# Fitting a minibinder to the charged face of a truncated hemoglobin

A surface rich in arginine and lysine poses an awkward chemical problem. Its charged groups are comfortable in water, so a binder that covers them must replace that water with well-placed partners. This site on the group 1 truncated hemoglobin from Rhodobacterales mixed such groups with acidic residues, hydrophobic side chains and an exposed loop, all to be matched by a minibinder of 67 residues.

Target sequence: MQPLVSRPARSAERHSHDHRQQSEQERFIMNSIAQPSRNLSIFDKYGGIRILRHVIMDYYDRVLDSDVIGHFFEDTDMVKLIDHQTKFFTMVLGGPAHFSDARLASAHKHMRLSHVEFDEAVLLLNETLADAHFAQDDQNTVIAAIEARRRILVA

Starting binder: MKLTKEESIEVKAKRVKKNSKERGINLKEKTEDQLTEIGEVYGAGDENDYVLDDKEYLEIIEIAKKL

Computed backbone of the complex, before any changes:
């Protein structure tokens, strides 16, 4: 079992903004334009589902430690939760997963957060993304997507 | 929606077929490791009541190849 929170940071920094080759970027951009059904998503940019799963595990380690929202997960099957949340965030990050708002509402029927609790969940998510070296614009995009679903999740 | 695991696998296979076709992914050219990832990612959707293993993701892929 890989450590959930230990070492995403150093490897992820290798090519985010420091030493990009112009010709390689130019070729990638041209390939994206030539294949109109294909776009570089945040999901793909940060390593796909394998990396995302570790980010989600780290996030829920922080959630479980939170005095504000940890109590919601006291009796939770964390394997099932991590599986579900990794796939949900695949969609949020622009990957090919598909979840309806109706399904999201149904899944959270028994866990309705206050606005204060939702704010805590968002704060911890933002901290996790920052520690995983997501670019600020990408952090903002993910947070905005979660904020757009506030009314589904808040009591 | 409460599908059985078998029904969930069939729905996910249809989604994998649709998603792989739309993205130009040729399932027959992929390794098993790539196929389990494709099954997990491209099959992800509302019917997510079951945690599946690699064998089950490969079953999803085999069904998708036949659709």
């Amino acid at each position: 079992m890989q450590p959930l929170v230990s070492r995403p940071a150093r490897s992820a920094e290798r090519h985010s903004h420091d030493h990009r080759q112009q010709s390689e970027q130019e070729r990638f951009i041209m390939n994206s334009i030539a294949q109109p059904s294909r776009n570089l998503s945040i999901f793909d940019k940060y390593g796909g589902i394998r990396i995302l799963r570790h980010v989600i595990m780290d996030y829920y380690d922080r959630v479980l430690d939170s005095d504000v929202i940890g109590h919601f997960f006291e009796d939770t099957d964390m394997v099932k939760l991590i599986d579900h949340q990794t796939k949900f965030f695949t969609m949020v990050l622009g990957g090919p997963a598909h979840f309806s708002d109706a399904r999201l509402a149904s899944a959270h029927k028994h866990m309705r957060l206050s606005h204060v609790e939702f704010d805590e969940a968002v704060l911890l998510l933002n901290e996790t993304l920052a520690d995983a070296h997501f670019a600020q614009d990408d952090q903002n995009t993910v947070i905005a997507a979660i904020e757009a679903r506030r009314r589904i999740l808040v009591a | 929606m409460k599908l059985t695991k078998e029904e969930s696998i069939e729905v996910k296979a249809k989604r994998v077929k649709k998603n792989s076709k739309e993205r130009g992914i040729n399932l027959k050219e992929k390794t098993e490791d790539q196929l389990t990832e494709i099954g997990e990612v491209y099959g992800a959707g509302d019917e997510n009541d079951y945690v599946l293993d690699d064998k089950e993701y490969l079953e999803i892929i085999e069904i998708a190849k036949k659709l």

Every structure and every change in binding described here was predicted computationally, and none was confirmed by measurement.

In the starting model, the binder's second helix laid Glu37, Glu40 and Val41 against target Ile49. The binder loop that followed ran along the target's loop, with Ala44 and Asp46 forming backbone hydrogen bonds to target His98. Each variant was made from the current lead, meaning the best design up to that point.

## The second helix and its acidic loop

The first variant had alanine in place of Glu40 and glutamate in place of Asp46, and the predicted result was a large loss of binding relative to the starting design. Glu40 had formed a salt bridge with target Arg53, while Asp46 had hydrogen bonded to target His98, Ser100 and Arg103. The variant had no reliable modelled position on the target. Removing one carboxylate or lengthening the reach of the other could each have been responsible.

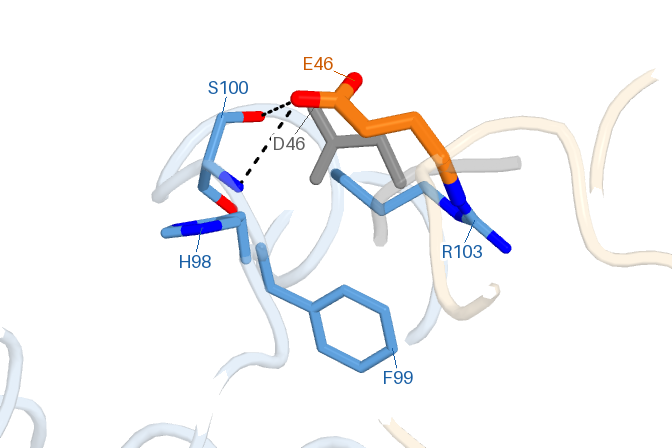
Glutamate in place of binder Asp46 near target His98, Phe99, Ser100 and Arg103, with the old side chain gray, the new one orange and target residues blue. In every panel, a dashed line is a polar contact in that particular model; the discussion ignores those that don't recur across predictions.

The mutant with aspartate in place of Glu47 and asparagine in place of Asp53 was expected to bind more avidly than the starting design, and it became the current lead. Neither loop position touched the target steadily, before or after. Nearby, binder Asn48 gained packing against target Phe99 and lost its hydrogen bond to target Lys87. The loop may have settled differently, but the contacts offered no clear explanation.

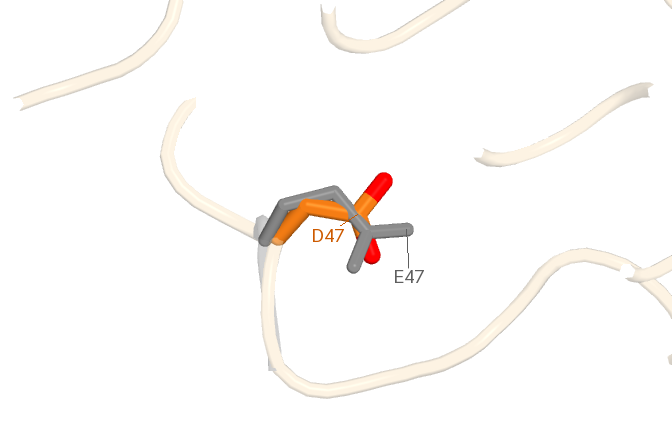
Aspartate in place of binder Glu47, with no target residue near enough to draw.

For arginine in place of Asp33 and lysine in place of Tyr50, the computed verdict on binding was much worse. The original residues had only grazed target Arg50 and Asp83, respectively, yet no convincing complex emerged without them. Making the binder more positive opposite a largely basic surface was a plausible cause.

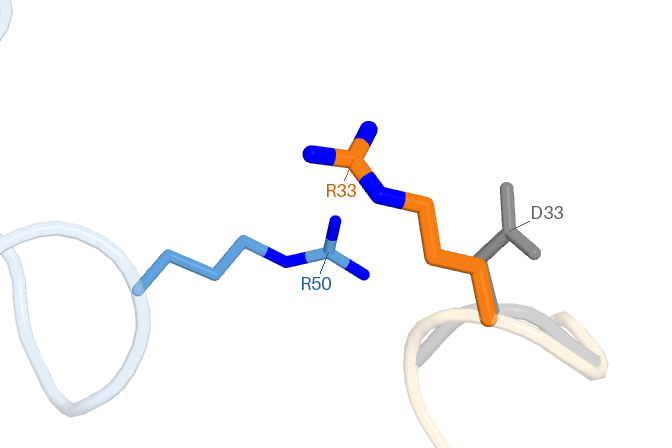
Arginine in place of binder Asp33, laid onto the earlier design's pose beside target Arg50.

Phenylalanine in place of Gly45, together with glutamate in place of Asp46, gave a large predicted loss relative to the current lead. Gly45 had brushed target His98 and Phe99, right beside the hydrogen bonds of Asp46, and the variant could not be placed with confidence. A ring may have crowded this turn, although the same glutamate had already appeared in another heavy loss.

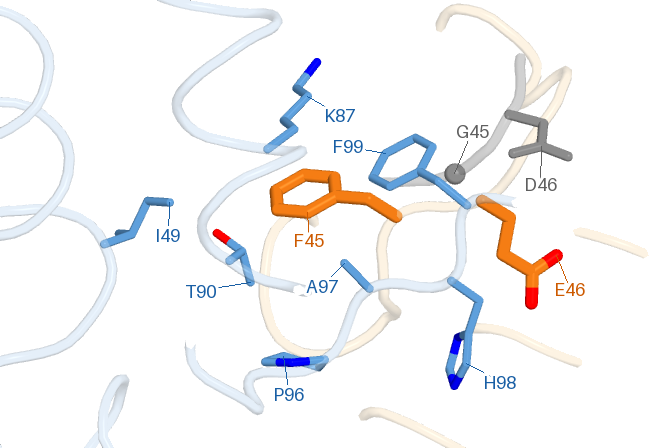
Phenylalanine in place of binder Gly45 and glutamate in place of Asp46, with target residues including Lys87, Pro96, His98 and Phe99.

The mutant with aspartate in place of Asn48 was expected to bind about as well as the current lead, and it was not carried forward. Asparagine had rested against target His84 and Phe99. Aspartate instead formed a salt bridge with target Lys87, but also sat near the like charge of target Asp83, and binder Ala44 lost its backbone bond to target His98. The gains and costs seemed to cancel.

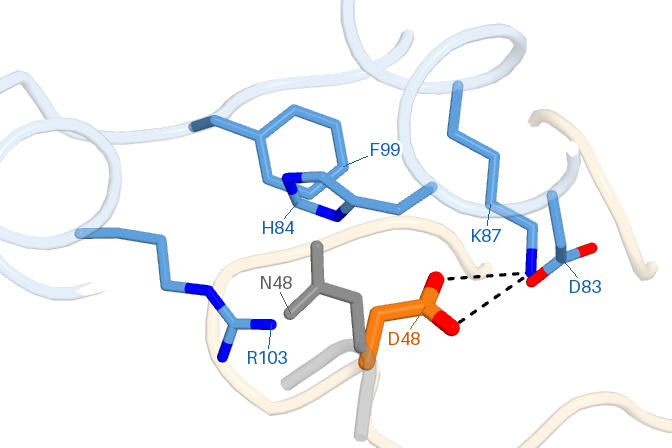
Aspartate in place of binder Asn48, among target Asp83, His84, Lys87, Phe99 and Arg103.

With valine in place of Ala44, predicted binding worsened. Valine kept alanine's contacts with target Lys87 and Ala97 and reached Phe99, while binder Asn48 regained its bond to target Lys87. However, the backbone hydrogen bond from position 44 to target His98 disappeared. The previous variant had lost that bond at no net cost, so the branched side chain may also have fitted poorly.

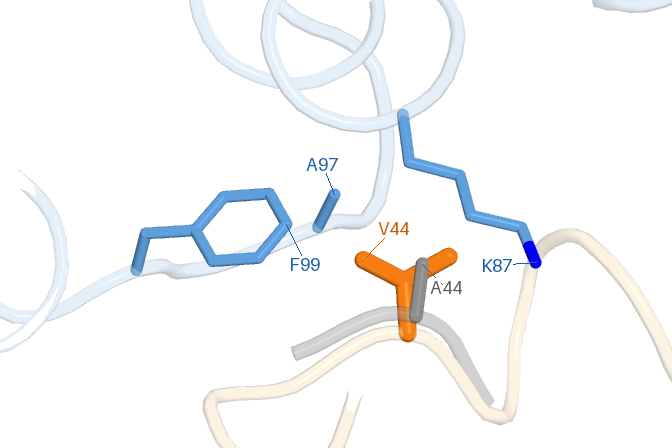
Valine in place of binder Ala44, beside target Lys87, Ala97 and Phe99.

## The helices facing target Ile49 and Pro96

Serine in place of Asp33 and arginine in place of Glu40 produced a large loss in computed binding. Ser33 made no lasting contact. Arg40 found a salt bridge with target Asp83, but gave up glutamate's bridge to target Arg53 and its packing on Ile49 and Lys87. Although contacts appeared elsewhere on the helices, the binder loop lost some of its own, including the bond from Ala44 to target His98. The new charge pairing apparently could not repay the wider disruption.

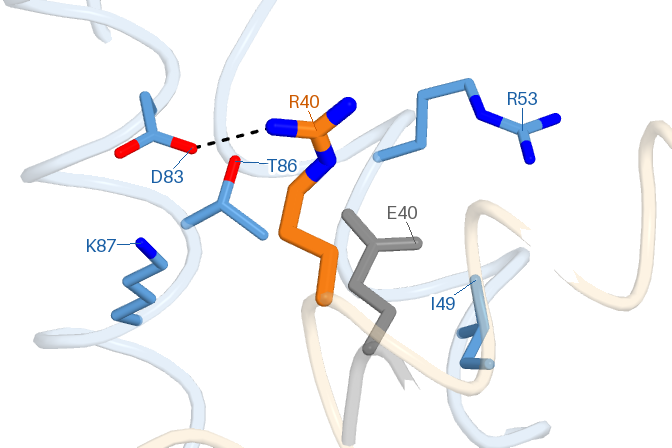
Arginine in place of binder Glu40, with target Ile49, Arg53, Asp83, Thr86 and Lys87.

The variant with isoleucine in place of Asn19 and arginine in place of Glu37 was predicted to bind far less avidly than the current lead. Asn19 had lightly touched target Pro96, while Glu37 had lain against target Ile49 and paired with Arg50. No dependable bound structure resulted. Setting one arginine opposite another probably hurt, though that effect was not isolated.

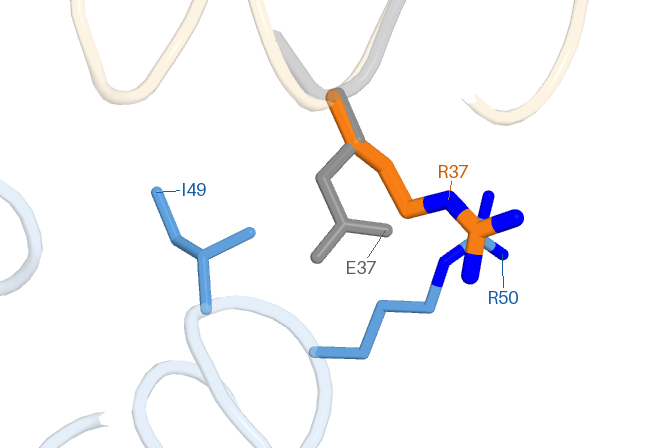
Arginine in place of binder Glu37, laid onto the earlier design's pose near target Ile49 and Arg50.

For valine in place of Arg23 and leucine in place of Val41, the modelled verdict was sharply weaker binding. Both original residues had leaned on target Pro96, and Val41 had also met target Phe43 and Ile49. The variant's placement was too uncertain to read new contacts. Leucine may have been too large for the space, or the long arginine side chain may have been missed.

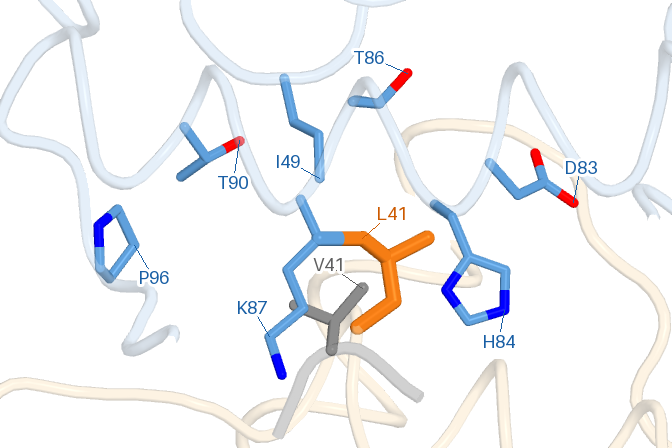
Leucine in place of binder Val41, with target residues including Ile49, Thr86, Thr90 and Pro96.

## Along the target loop to Arg103

Isoleucine in place of Tyr42 and alanine in place of Asp46 brought a large predicted loss of binding. Tyr42 had covered target Pro96, and Asp46 had tied the binder loop to target His98, Ser100 and Arg103. The model offered no trustworthy complex. Alanine has no side-chain oxygens to accept hydrogen bonds, which suggested one cause, but the missing aromatic ring could also have mattered.

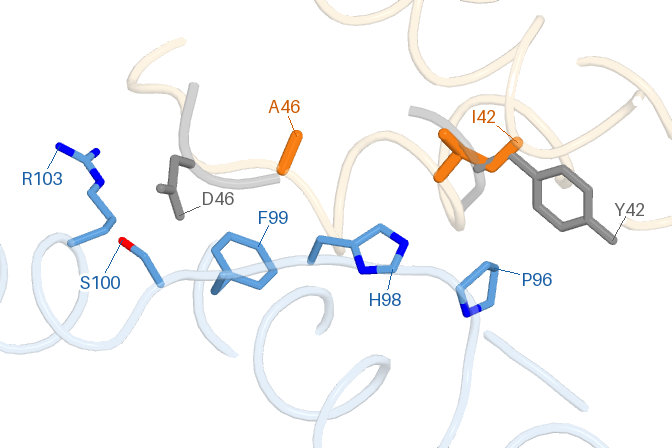
Alanine in place of binder Asp46 and isoleucine in place of Tyr42, laid onto the earlier pose with target Pro96, His98, Phe99, Ser100 and Arg103.

The mutant with isoleucine in place of Arg23 and tyrosine in place of Ala44 was expected to bind much less tightly than the current lead. It altered both the contact with target Pro96 and the small residue tucked against target Lys87 and Ala97, leaving no well-defined binding mode. Crowding at position 44 would agree with the earlier valine result.

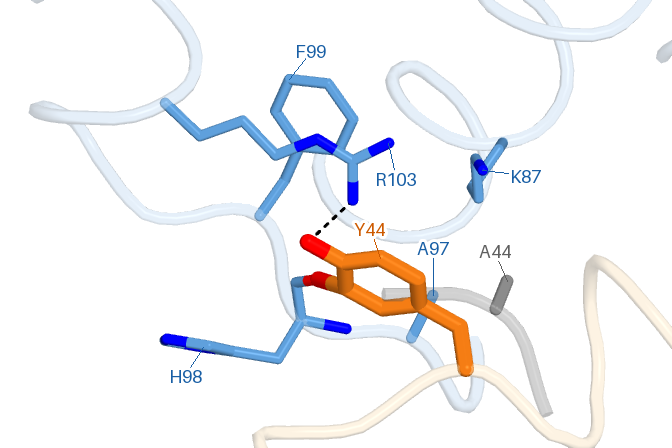
Tyrosine in place of binder Ala44, near target Lys87, Ala97, His98, Phe99 and Arg103.

With aspartate in place of Asn19 and threonine in place of Asp49, computed binding worsened greatly. Asp19 gained a hydrogen bond to target His98. Thr49, however, only skimmed target Lys80, whereas aspartate had made a backbone hydrogen bond there and a salt bridge with target Arg103. The binder shifted, and its Asn48 left target Phe99. The lost charge pair was a likely contributor.

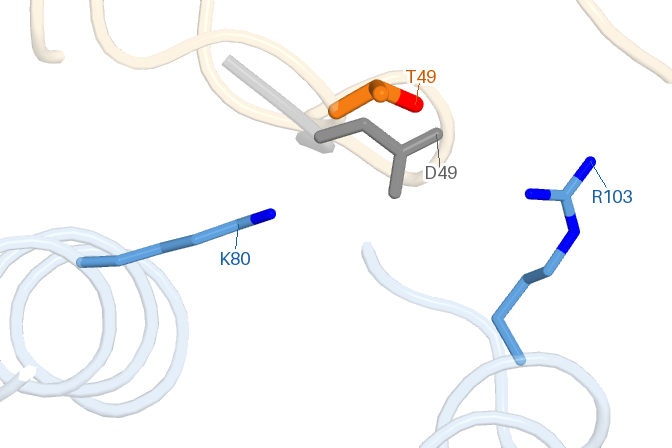
Threonine in place of binder Asp49, with target Lys80 and Arg103.

## Around the first helix and back to the binding loop

Alanine in place of Ser20 and valine in place of Ile25 gave a predicted gain in binding over the current lead, and both mutations were carried forward. Neither position had a persistent target contact in either design, but binder Arg15 now rested against target His98. Alanine favors helices more than serine does, so the first helix may have been better supported. The two mutations could not be credited separately.

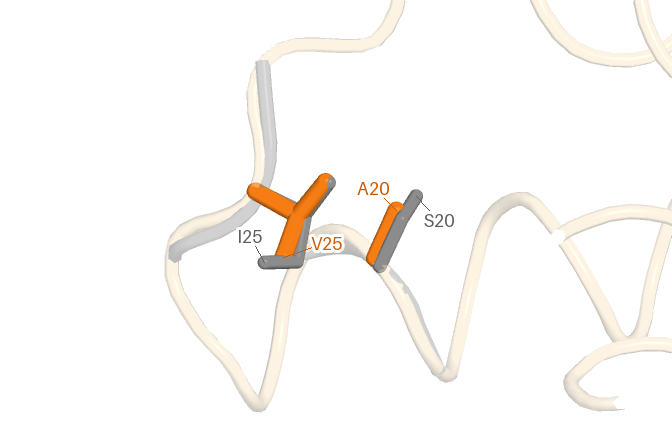
Alanine in place of binder Ser20 and valine in place of Ile25, with the old binder laid onto the new pose and no target residue close enough to draw.

The mutant with glutamate in place of Gly45 was expected to bind far less avidly than this new lead. Like glycine, glutamate made only glancing contact with target His98 and Phe99. But the binder moved, and target Arg103 lost both its backbone hydrogen bond with binder Asp46 and its salt bridge with binder Asp49. Glycine permits backbone angles that other residues resist, and the loop may have depended on that freedom.

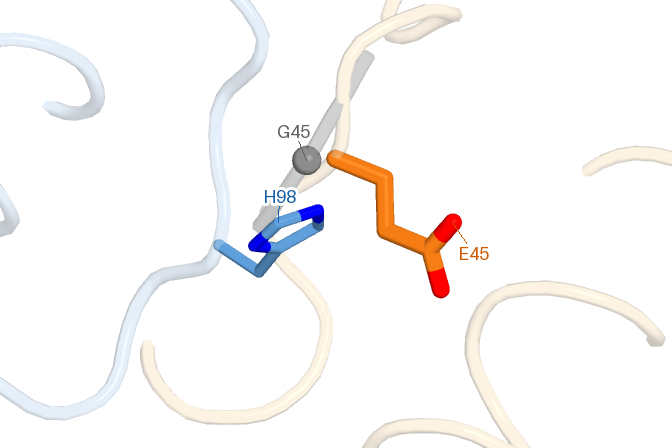
Glutamate in place of binder Gly45 near target His98, with the old binder laid onto the new pose.

For proline in place of Asp49, the predicted verdict on binding was much worse. Aspartate had engaged target Lys80 and Arg103, and the variant found no credible seat on the target. Proline both removes the charge and restricts the backbone. Taken with the threonine variant, this suggested that the position needed its carboxylate.

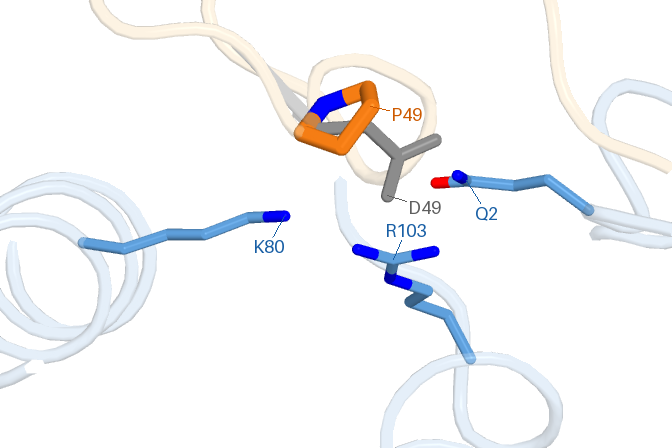
Proline in place of binder Asp49, laid onto the earlier design's pose with target Gln2, Lys80 and Arg103.

## The rim and the hydrophobic patch

Leucine in place of Asn19 and valine in place of Asp33 led to a large loss in modelled binding. In the current lead, Asn19 had hydrogen bonded to target His98 and the backbone of Pro96, while Asp33 had no regular partner. The variant's bound arrangement remained unresolved. Leucine cannot reproduce an amide's hydrogen bonds and valine suits helices poorly, so either could have contributed.

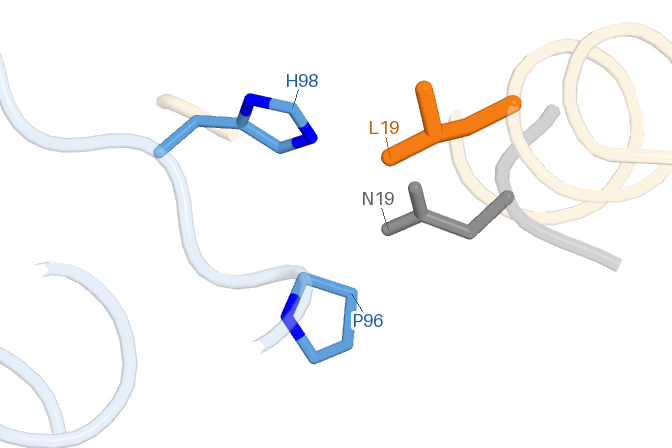
Leucine in place of binder Asn19, laid onto the earlier design's pose beside target Pro96 and His98.

The variant with isoleucine in place of Glu37 and tryptophan in place of Val51 was predicted to hold the target far more weakly than the current lead. Glu37 had paired with target Arg50, and Val51 had fitted against target Lys80 and Asp83. With no reliable complex to inspect, lost charge and excess bulk both remained possible explanations.

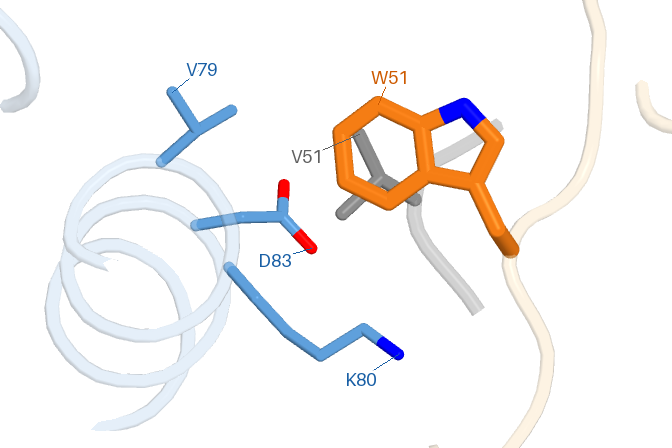
Tryptophan in place of binder Val51, near target Val79, Lys80 and Asp83.

With tryptophan in place of Val41, computed binding worsened steeply. Valine had nestled among target Phe43, Ile49 and Pro96, and the variant could not be positioned convincingly. Tryptophan matched that patch in hydrophobic character, but its large ring system probably had too little room.

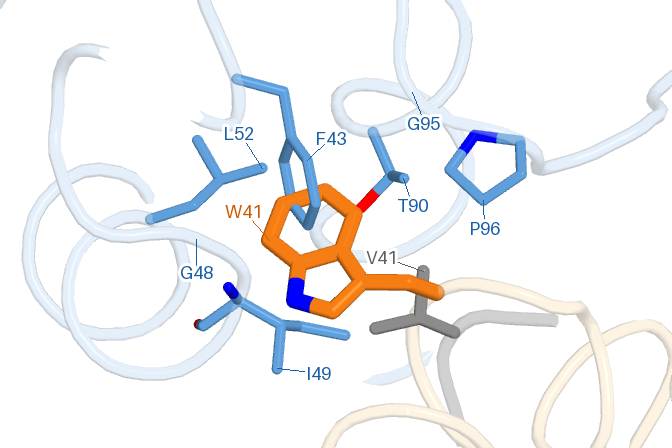
Tryptophan in place of binder Val41, laid onto the earlier design's pose with target residues including Phe43, Ile49 and Pro96.

Alanine in place of Val41 yielded a predicted gain in binding over the current lead, and the mutation was kept. Alanine touched only target Ile49, giving up Phe43 and Pro96, and the binder shifted. Its Arg23 gained a salt bridge with target Asp44, its Asp33 paired with target Arg50, and its Asn19 settled against target Pro96. Packing was lost between binder Arg15 and target His98, and between binder Glu40 and target Lys87. The smaller side chain seemed to let the helices reseat so that the surrounding charges could meet.

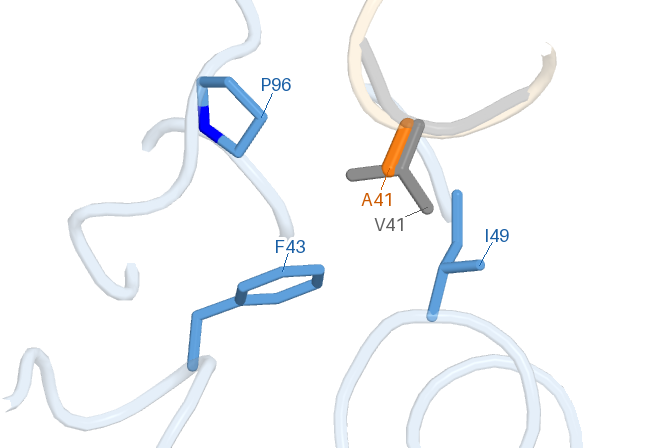
Alanine in place of binder Val41 near target Phe43, Ile49 and Pro96, with the old binder laid onto the new pose.

## The whole interface

That variant was the best design overall, with a confidently modelled interface and far better predicted binding than the start. It carried five mutations, giving Ala20, Val25, Ala41, Asp47 and Asn53, and of these only Ala41 steadily touched the target.

Final binder: MKLTKEESIEVKAKRVKKNAKERGVNLKEKTEDQLTEIGEAYGAGDDNDYVLNDKEYLEIIEIAKKL

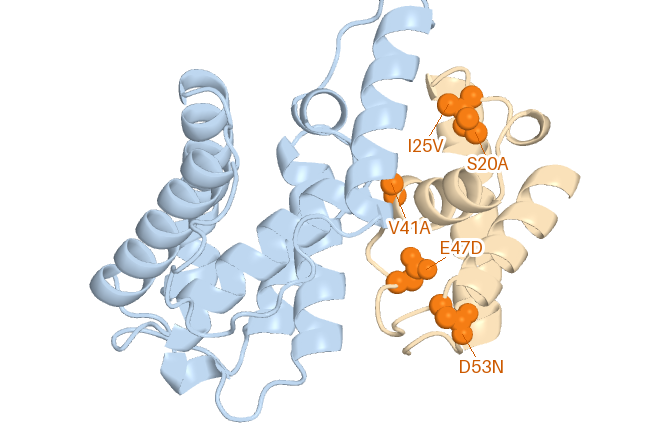
The final complex, with the target pale blue, the binder pale orange and side chains that differ from the start as orange spheres.

Above all, the predictions favored carboxylates facing the target's arginines. Binder Asp33 paired with target Arg50, binder Glu40 with target Arg53, and binder Asp49 with target Arg103, while binder Glu37 lay against target Ile49 and Arg50. Binder Asp46 held the target loop through hydrogen bonds to His98 and Ser100. Every variant that replaced one of these acids fared much worse, although only Asp49 was changed alone.

Between those polar anchors, the predictions favored small binder residues: alanine at 41 against target Ile49, alanine at 44 beside the target loop, and glycine at 45. Around them, the best design kept Asn19, Arg23 and Tyr42 on target Pro96, the polar Asn48 and Tyr57 bonded to target Lys87, and a compact Val51 against target Lys80 and Asp83. The changes to avoid, as modelled, were added bulk at binder positions 41, 44 and 45, arginine in place of the second helix's acids at 33, 37 and 40, and any loop mutation that broke the salt bridge to target Arg103.